The target is a bacterial DUF2188 domain-containing protein.

Target sequence: MTDKDRHVVPNPNGGWEVKKPGAGRASAHTDTQAQASARAREITANTGGETVVHGRDGRIRQKDTSPKGHDPNPPRDKR

Starting nanobody, numbered sequentially along the chain: QVQLVESGGGVVQPGRSLRLSCAASGSISKFHIIGWYRQAPGKQRELVASIIVFLDSTNYADSVKGRFTISRDNSKNTMYLQMNSLKPEDTAVYYCYADQNKDIGADFDEPGHYWGQGTQVTVSS

In silico complex, binder last:
């Protein structure tokens, strides 16, 4: 995972977070996963990284590649 | 091949504490996810707690938040579950789990998913 990527994860204290790999502080905190995903996509649109959405179990549910970080094999959403 | 071995289960009274340990035969810092699941008789296996390792992000089931704490010691290749304020509803077999598979939608039986054999926790008066 690169520092251009953003991860959408559950917050232990409630809601959802956008995290950068290796960072101690979240880039954003939101009430819903959808809000966190939207914020993460705004960031990765600028960085060229991927937005990676994790389920409540921590497992990857979705990856969204920015136009700069092309991924020809789009993720499947299996909840 | 990674092996996971749980210990620390037992029978305790409600309100008491237990600490589960899970020793791995390899480095736990290389997993994507490590964590604990549990299964009560007649019920589906459910997530208890997990760590997304490279994010150091912890996740808990709502039923255990504030009572259980997941942790790890990379130098001992061991993860832990501290279980406080135990309730009869916590009675289950507890399994440690490790995941190296980053594929979207991977099933638990695909390569890169590892389970311990389980340790029984019984909370009874």

All structures and binding effects described here come from computation, and none has been measured.

The first variant combines I33->Q in the binder's CDR1, L55->H in CDR2 and F108->E in CDR3, and its predicted affinity for the target decreases. All three substitutions replace a hydrophobic side chain with a polar one. Neither design docks convincingly, so contacts cannot explain the drop. The starting nanobody remains the reference, the best design so far.

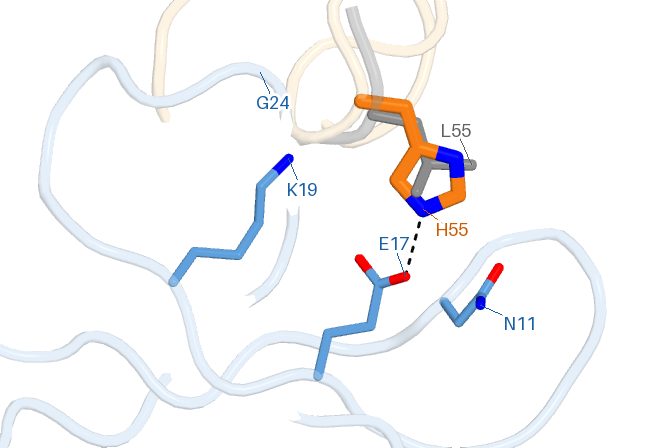
L55->H near target N11, E17 and K19, with the old binder overlaid on the new pose, the old side chain gray, the new one orange and the target blue. Here and below, any dashes link polar atoms that lie close in one sampled model; the text goes by what most predictions agree on, which may be fewer bonds.

With S50->K, F54->L and S57->I in CDR2 and D103->Y in CDR3, the binder is expected to underperform the reference. Two small serines become bulky and the net charge grows more positive, but without a reliable pose, no single change can be blamed.

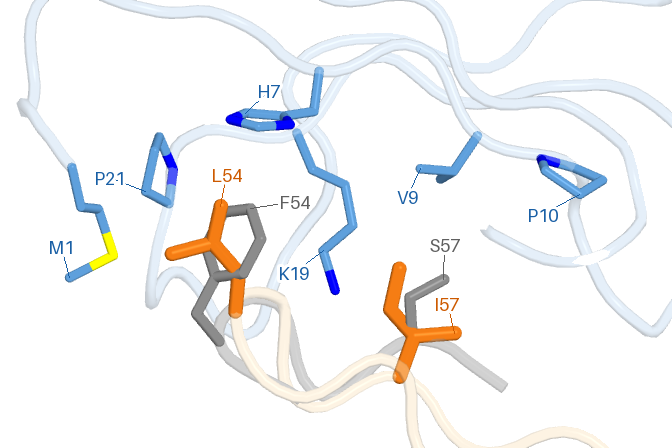
F54->L and S57->I with target H7, V9, P10, K19 and P21.

The way I read the prediction, L55->S and N59->T in CDR2 plus Y97->V and F108->I in CDR3 are a loss for binding. This variant gives up two aromatic rings and a leucine, and its placement on the target is still uncertain.

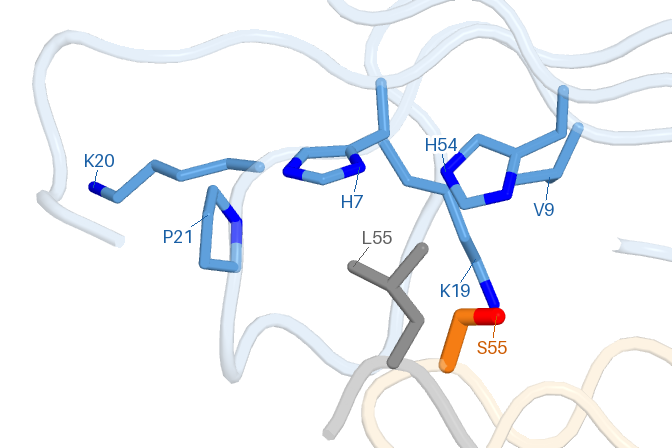
L55->S with target H7, V9, K19 and P21.

Next come D56->G and T58->A in CDR2, with K102->G and I104->D in CDR3. The predicted call is reduced binding. The new glycines could loosen both loops, though there is no dependable model of the complex to check that against.

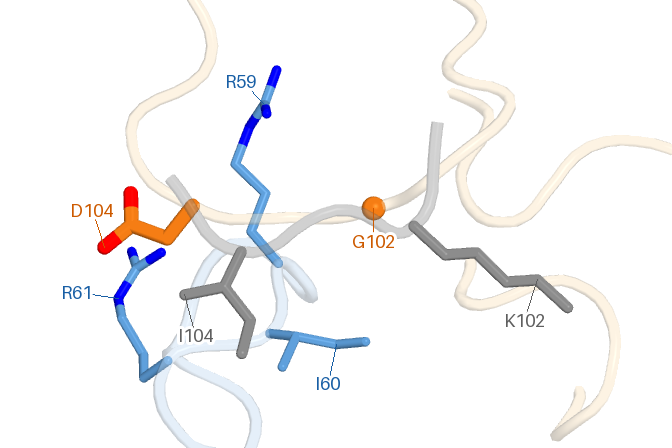
I104->D and K102->G near target R59, I60 and R61, with the old binder overlaid on the new pose.

The computed effect of H32->R, F54->M, L55->T and F108->L, judged against the reference, is a reduction in binding. These substitutions span all three CDRs and remove three rings. Again, the docking is too uncertain to supply a reason.

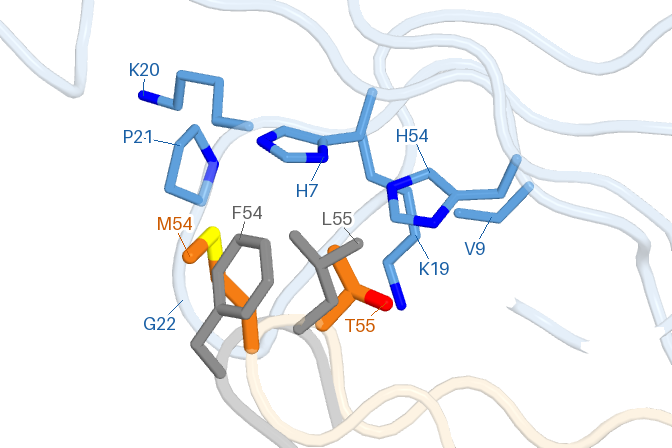
L55->T and F54->M with target H7, V9, K19 and P21.

Applied to the reference, I104->V is predicted to be about binding-neutral. Contacts do emerge, however: the slightly smaller CDR3 side chain rests against target R61, Q62 and K63, where the isoleucine had no trustworthy position. With no clear gain, this variant is set aside.

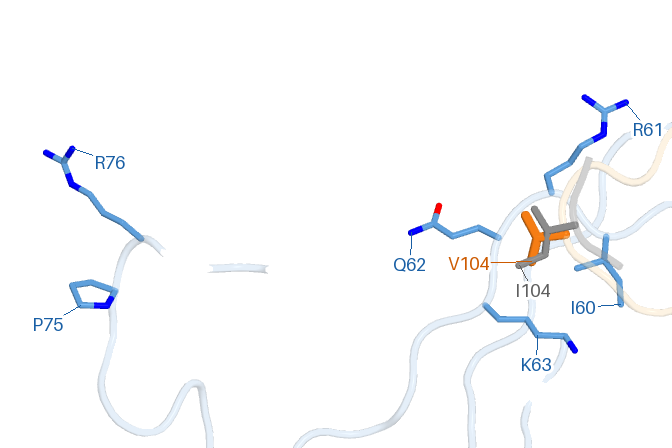
I104->V with target I60, R61, Q62 and K63.

The variant carrying I52->P and D56->P in CDR2 and I104->T in CDR3 has lower predicted affinity. Proline restricts the backbone, and threonine is a more polar counterpart of valine, but with no settled pose the cause stays open.

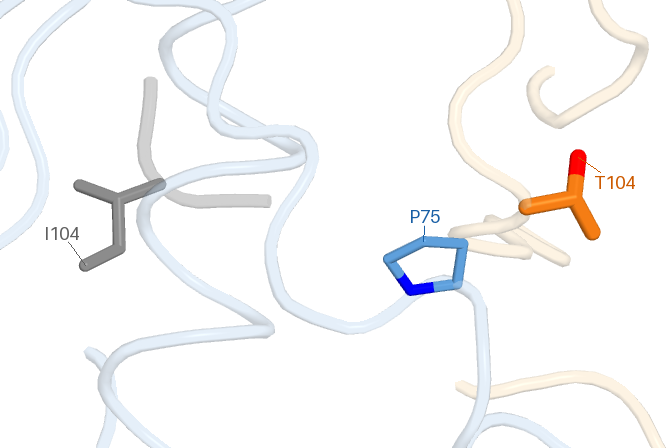
I104->T near target P75, with the old binder overlaid on the new pose.

With D56->G in CDR2 and A106->S in CDR3, the binder should track the reference closely in predicted binding. Removing an acid and adding a hydroxyl leave the docking unresolved, and neither substitution is kept.

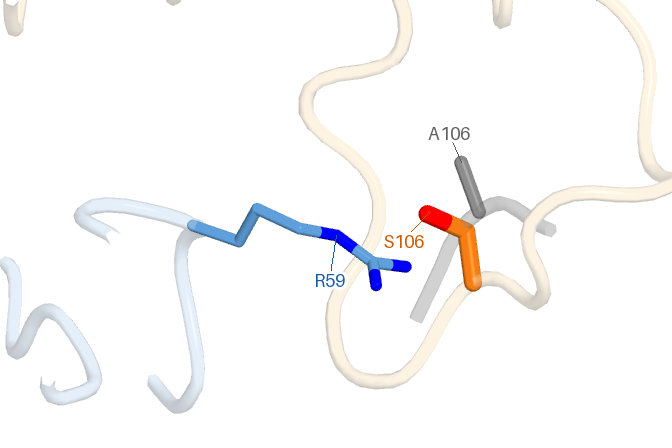
A106->S beside target R59.

As I see it, K102->T, I104->V and G105->N, all in CDR3, are a predicted gain for binding. Where the reference had no reliable pose, the backbone of binder T102 now hydrogen bonds to target K63, and V104 lies against target R61, Q62 and K63. Binder N105 makes a backbone-to-backbone hydrogen bond with target I60, and also packs against and hydrogen bonds to R61.

This suggests that CDR3 is pairing with an exposed stretch of target backbone. Valine alone was neutral, so the gain appears to need at least one of its companions. All three carry forward in the new reference.

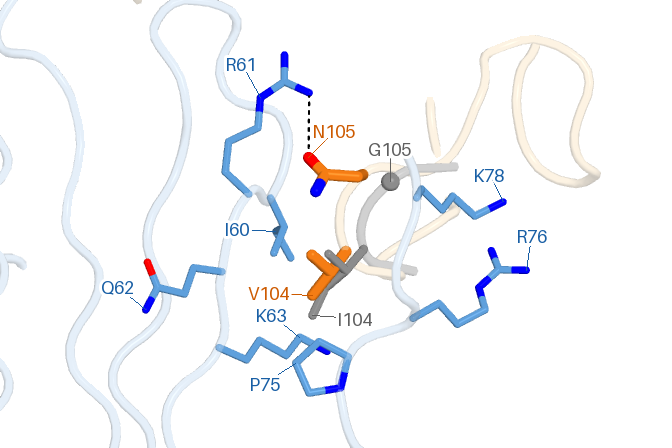
I104->V and G105->N with target I60, R61, Q62 and K63.

Now for S57->D and N59->G in CDR2, with N101->D and F108->L in CDR3. The prediction is weaker binding. In the reference, binder S57 grazes target V9, P10 and K19, binder N59 grazes P10 and the R56 to G58 loop, N101 brushes R76, and F108 leans on target R59. The variant loses its well-defined pose altogether, so the damage cannot be traced to one position.

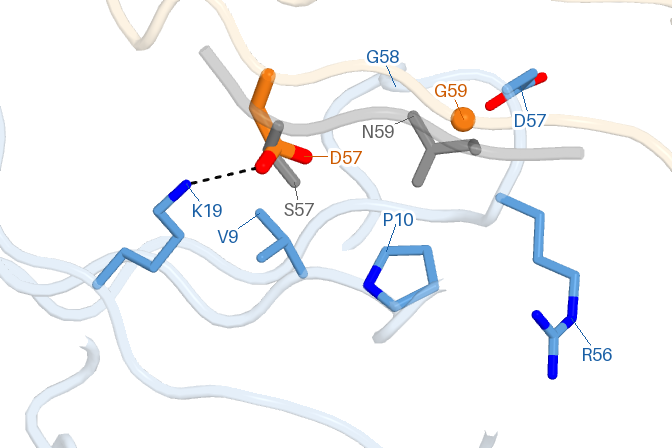
S57->D and N59->G with target V9, P10, K19, R56 and D57.

The modelled effect of I33->A in CDR1, L55->F and T58->I in CDR2, and F108->P in CDR3 is an improvement in binding. Binder L55 packed against target H7 and P21 and used its backbone to hydrogen bond to K19. F55 gives up that bond but packs against all three, plausibly because a broad ring suits a patch made of two rings and a long lysine chain. Binder I58 only skims target P10, N11 and P12.

The other two positions shrink: binder A33 keeps target G58 but loses R59, and P108 only brushes R59. That may let the target loop settle differently. In the binder's framework, Y37 gains a hydrogen bond to target D57 and L47 meets R56. Binder S50 switches its hydrogen bond from the backbone of D57 to that of R56, while F54 loses target H7. The four substitutions share the credit and enter the reference.

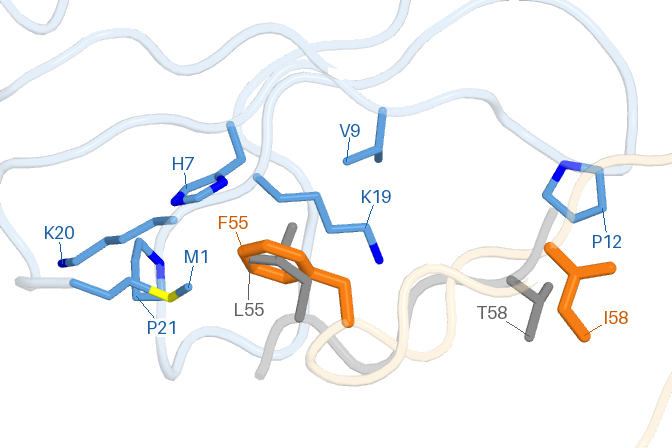
L55->F and T58->I with target H7, V9, P12, K19 and P21.

Applied to this reference, N59->L in CDR2 with Y97->D and P108->V in CDR3 is predicted to disfavor binding. Binder N59 packed against target P10 and R56 and hydrogen bonded to R56. Leucine cannot make that bond and touches P10 and P12 instead. Binder V108 has no lasting contact, L47 loses target R56, and S50 returns to the D57 backbone.

Binder D97 does form a salt bridge with target R59, where tyrosine only grazed D57. My inference is that this fails to repay the lost grip on R56, though the substitutions are not tested separately.

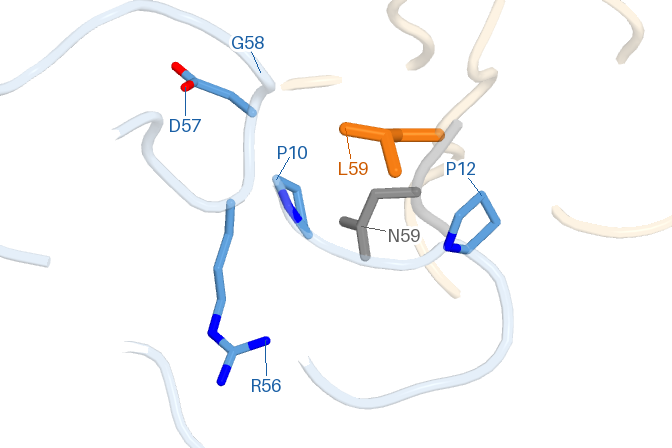
N59->L with target P10, P12, R56 and D57.

The H32->N variant's predicted affinity increases. In CDR1, histidine made only glancing contact with target G58, R59 and I60, whereas asparagine hydrogen bonds to the backbone of G58. Glycine leaves its backbone accessible, which probably suits a short amide.

Elsewhere, binder F55 reaches target M1 and binder D99 meets target R59, while CDR3 loses some packing on I60 and hydrogen bonds to R59 and R61. As the only substitution, N32 earns the credit and joins the reference.

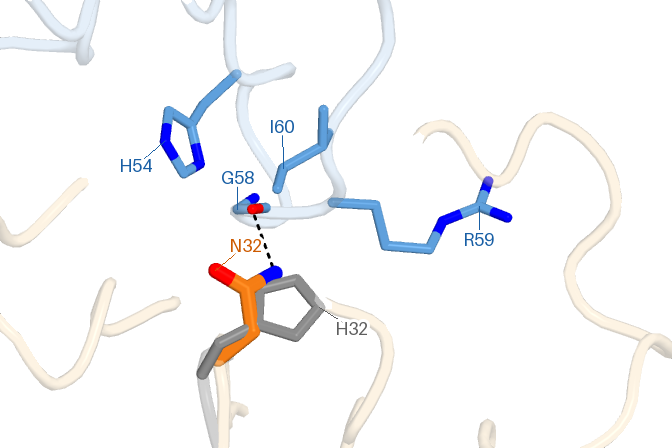
H32->N with target H54, G58, R59 and I60.

With S50->Y and I58->L in CDR2, the binder is expected to fall far below the reference. Binder S50 hydrogen bonded to the backbone of target R56 and packed against D57. Tyrosine also makes that bond and spreads across R56, D57 and G58, while binder L58 only skims P12.

The neighbors seem to pay for this. Binder N32 loses its bond to target G58, L47 loses R56, and I52 loses H54, and new contacts from binder F55, Y97 and D99 do not compensate. The ring probably crowds a spot sized for serine, although leucine may contribute too.

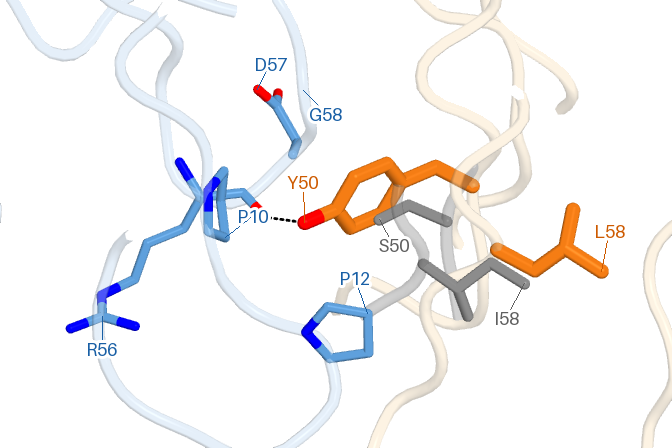
S50->Y and I58->L with target P10, P12, R56, D57 and G58.

To my eye, the prediction makes A106->D and H113->N in CDR3 a gain for binding. Binder H113 packed against target R59, and asparagine hydrogen bonds to it instead. Binder Y97 and N105 also gain packing on that arginine. Position 106 goes from no persistent contact to brushing target I60 and R61, bringing a negative charge near an arginine-rich stretch. Either substitution could be responsible, and the reference takes both.

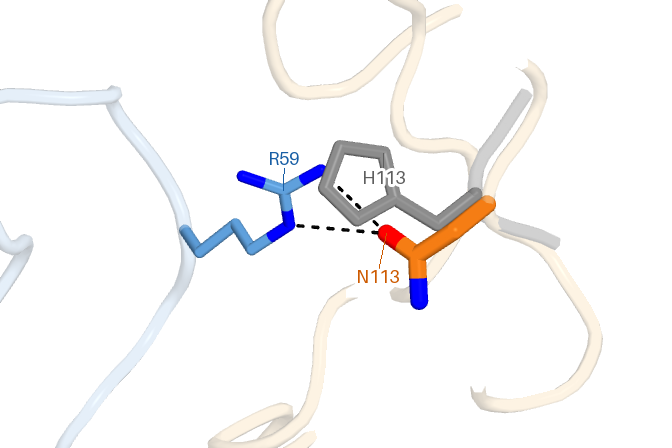
H113->N beside target R59.

Next are I52->V in CDR2 and E110->G in CDR3. The predicted call is enhanced binding. Valine keeps the isoleucine's packing against target V9 and H54 but drops G58. Binder I58 now packs against target P12, while Y37 loses its packing on D57. Position 110 has no stable contact before or after. A closer fit or a more flexible CDR3 could be at work, but the contacts do not settle it. Both substitutions are kept.

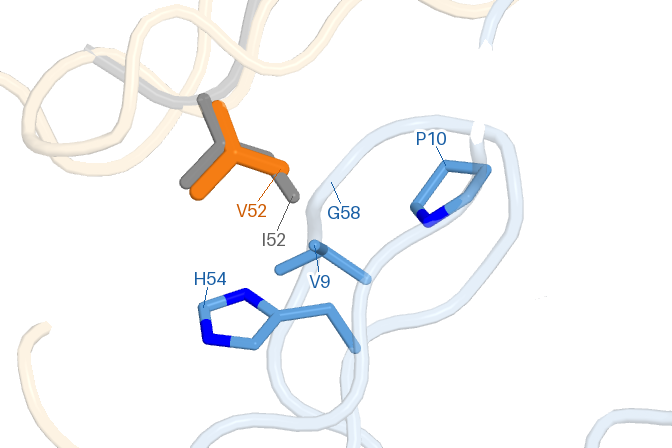
I52->V with target V9, P10, H54 and G58.

The computed effect of D106->N in CDR3, judged against the reference, is a reduction in binding. Aspartate lightly touched target R59 and R61, while asparagine holds no contact. Binder Y37 and Y97 gain contacts with target D57, and I58 loses P12. Since the two side chains are similar in size, the likely loss is electrostatic attraction to the arginines. D106 stays.

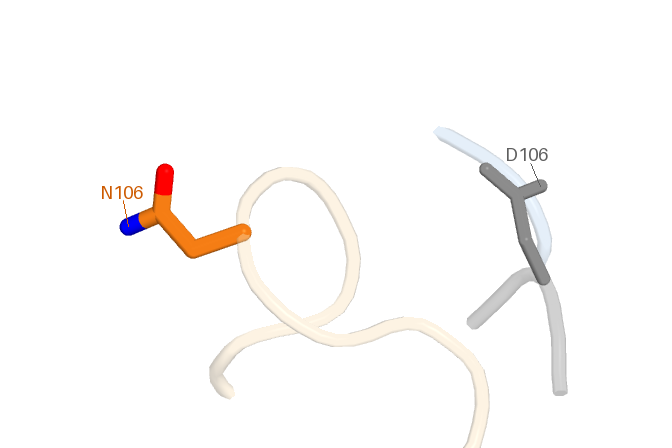
D106->N, with the old binder overlaid on the new pose and no target residue close enough to show.

The best design overall is the reference reached with I52->V and E110->G. It is predicted to bind far better than the starting nanobody, and its modelled interface is well defined.

Final sequence: QVQLVESGGGVVQPGRSLRLSCAASGSISKFNAIGWYRQAPGKQRELVASIVVFFDSINYADSVKGRFTISRDNSKNTMYLQMNSLKPEDTAVYYCYADQNTDVNDDPDGPGNYWGQGTQVTVSS

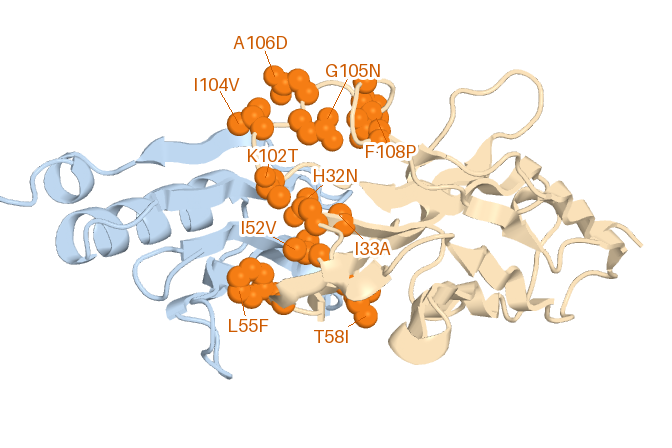
The final complex, with the target pale blue, the binder pale orange and side chains that differ from the start shown as orange spheres.

The predictions favor a binder that cradles the target's R56 to I60 loop with compact side chains and well-placed hydrogen bonds. Binder N32 bonds to the G58 backbone with A33 packed alongside, S50 and N59 bond to R56, and framework Y37 and L47 hold D57 and R56. Next to this loop, the favored side chains are nonpolar: binder V52 against target V9 and H54, I58 against P12, and aromatic F54 and F55 over the patch formed by M1, H7, K19 and P21.

In CDR3, the models favor backbone hydrogen bonds from binder T102 to target K63 and from N105 to R59 and I60, with V104 resting on R61 and Q62. Binder Y97, D99, N105 and P108 surround target R59. An acid at binder position 106 is preferred over its amide, even without a firm contact.

The predictions argue against neutralizing that acid and, less directly because they come from combined substitutions, against a bulky ring at binder position 50, losing the amide at 59, or a polar residue at 55. A new salt bridge or extra packing is not enough in these models when the existing hold on the target loop slips.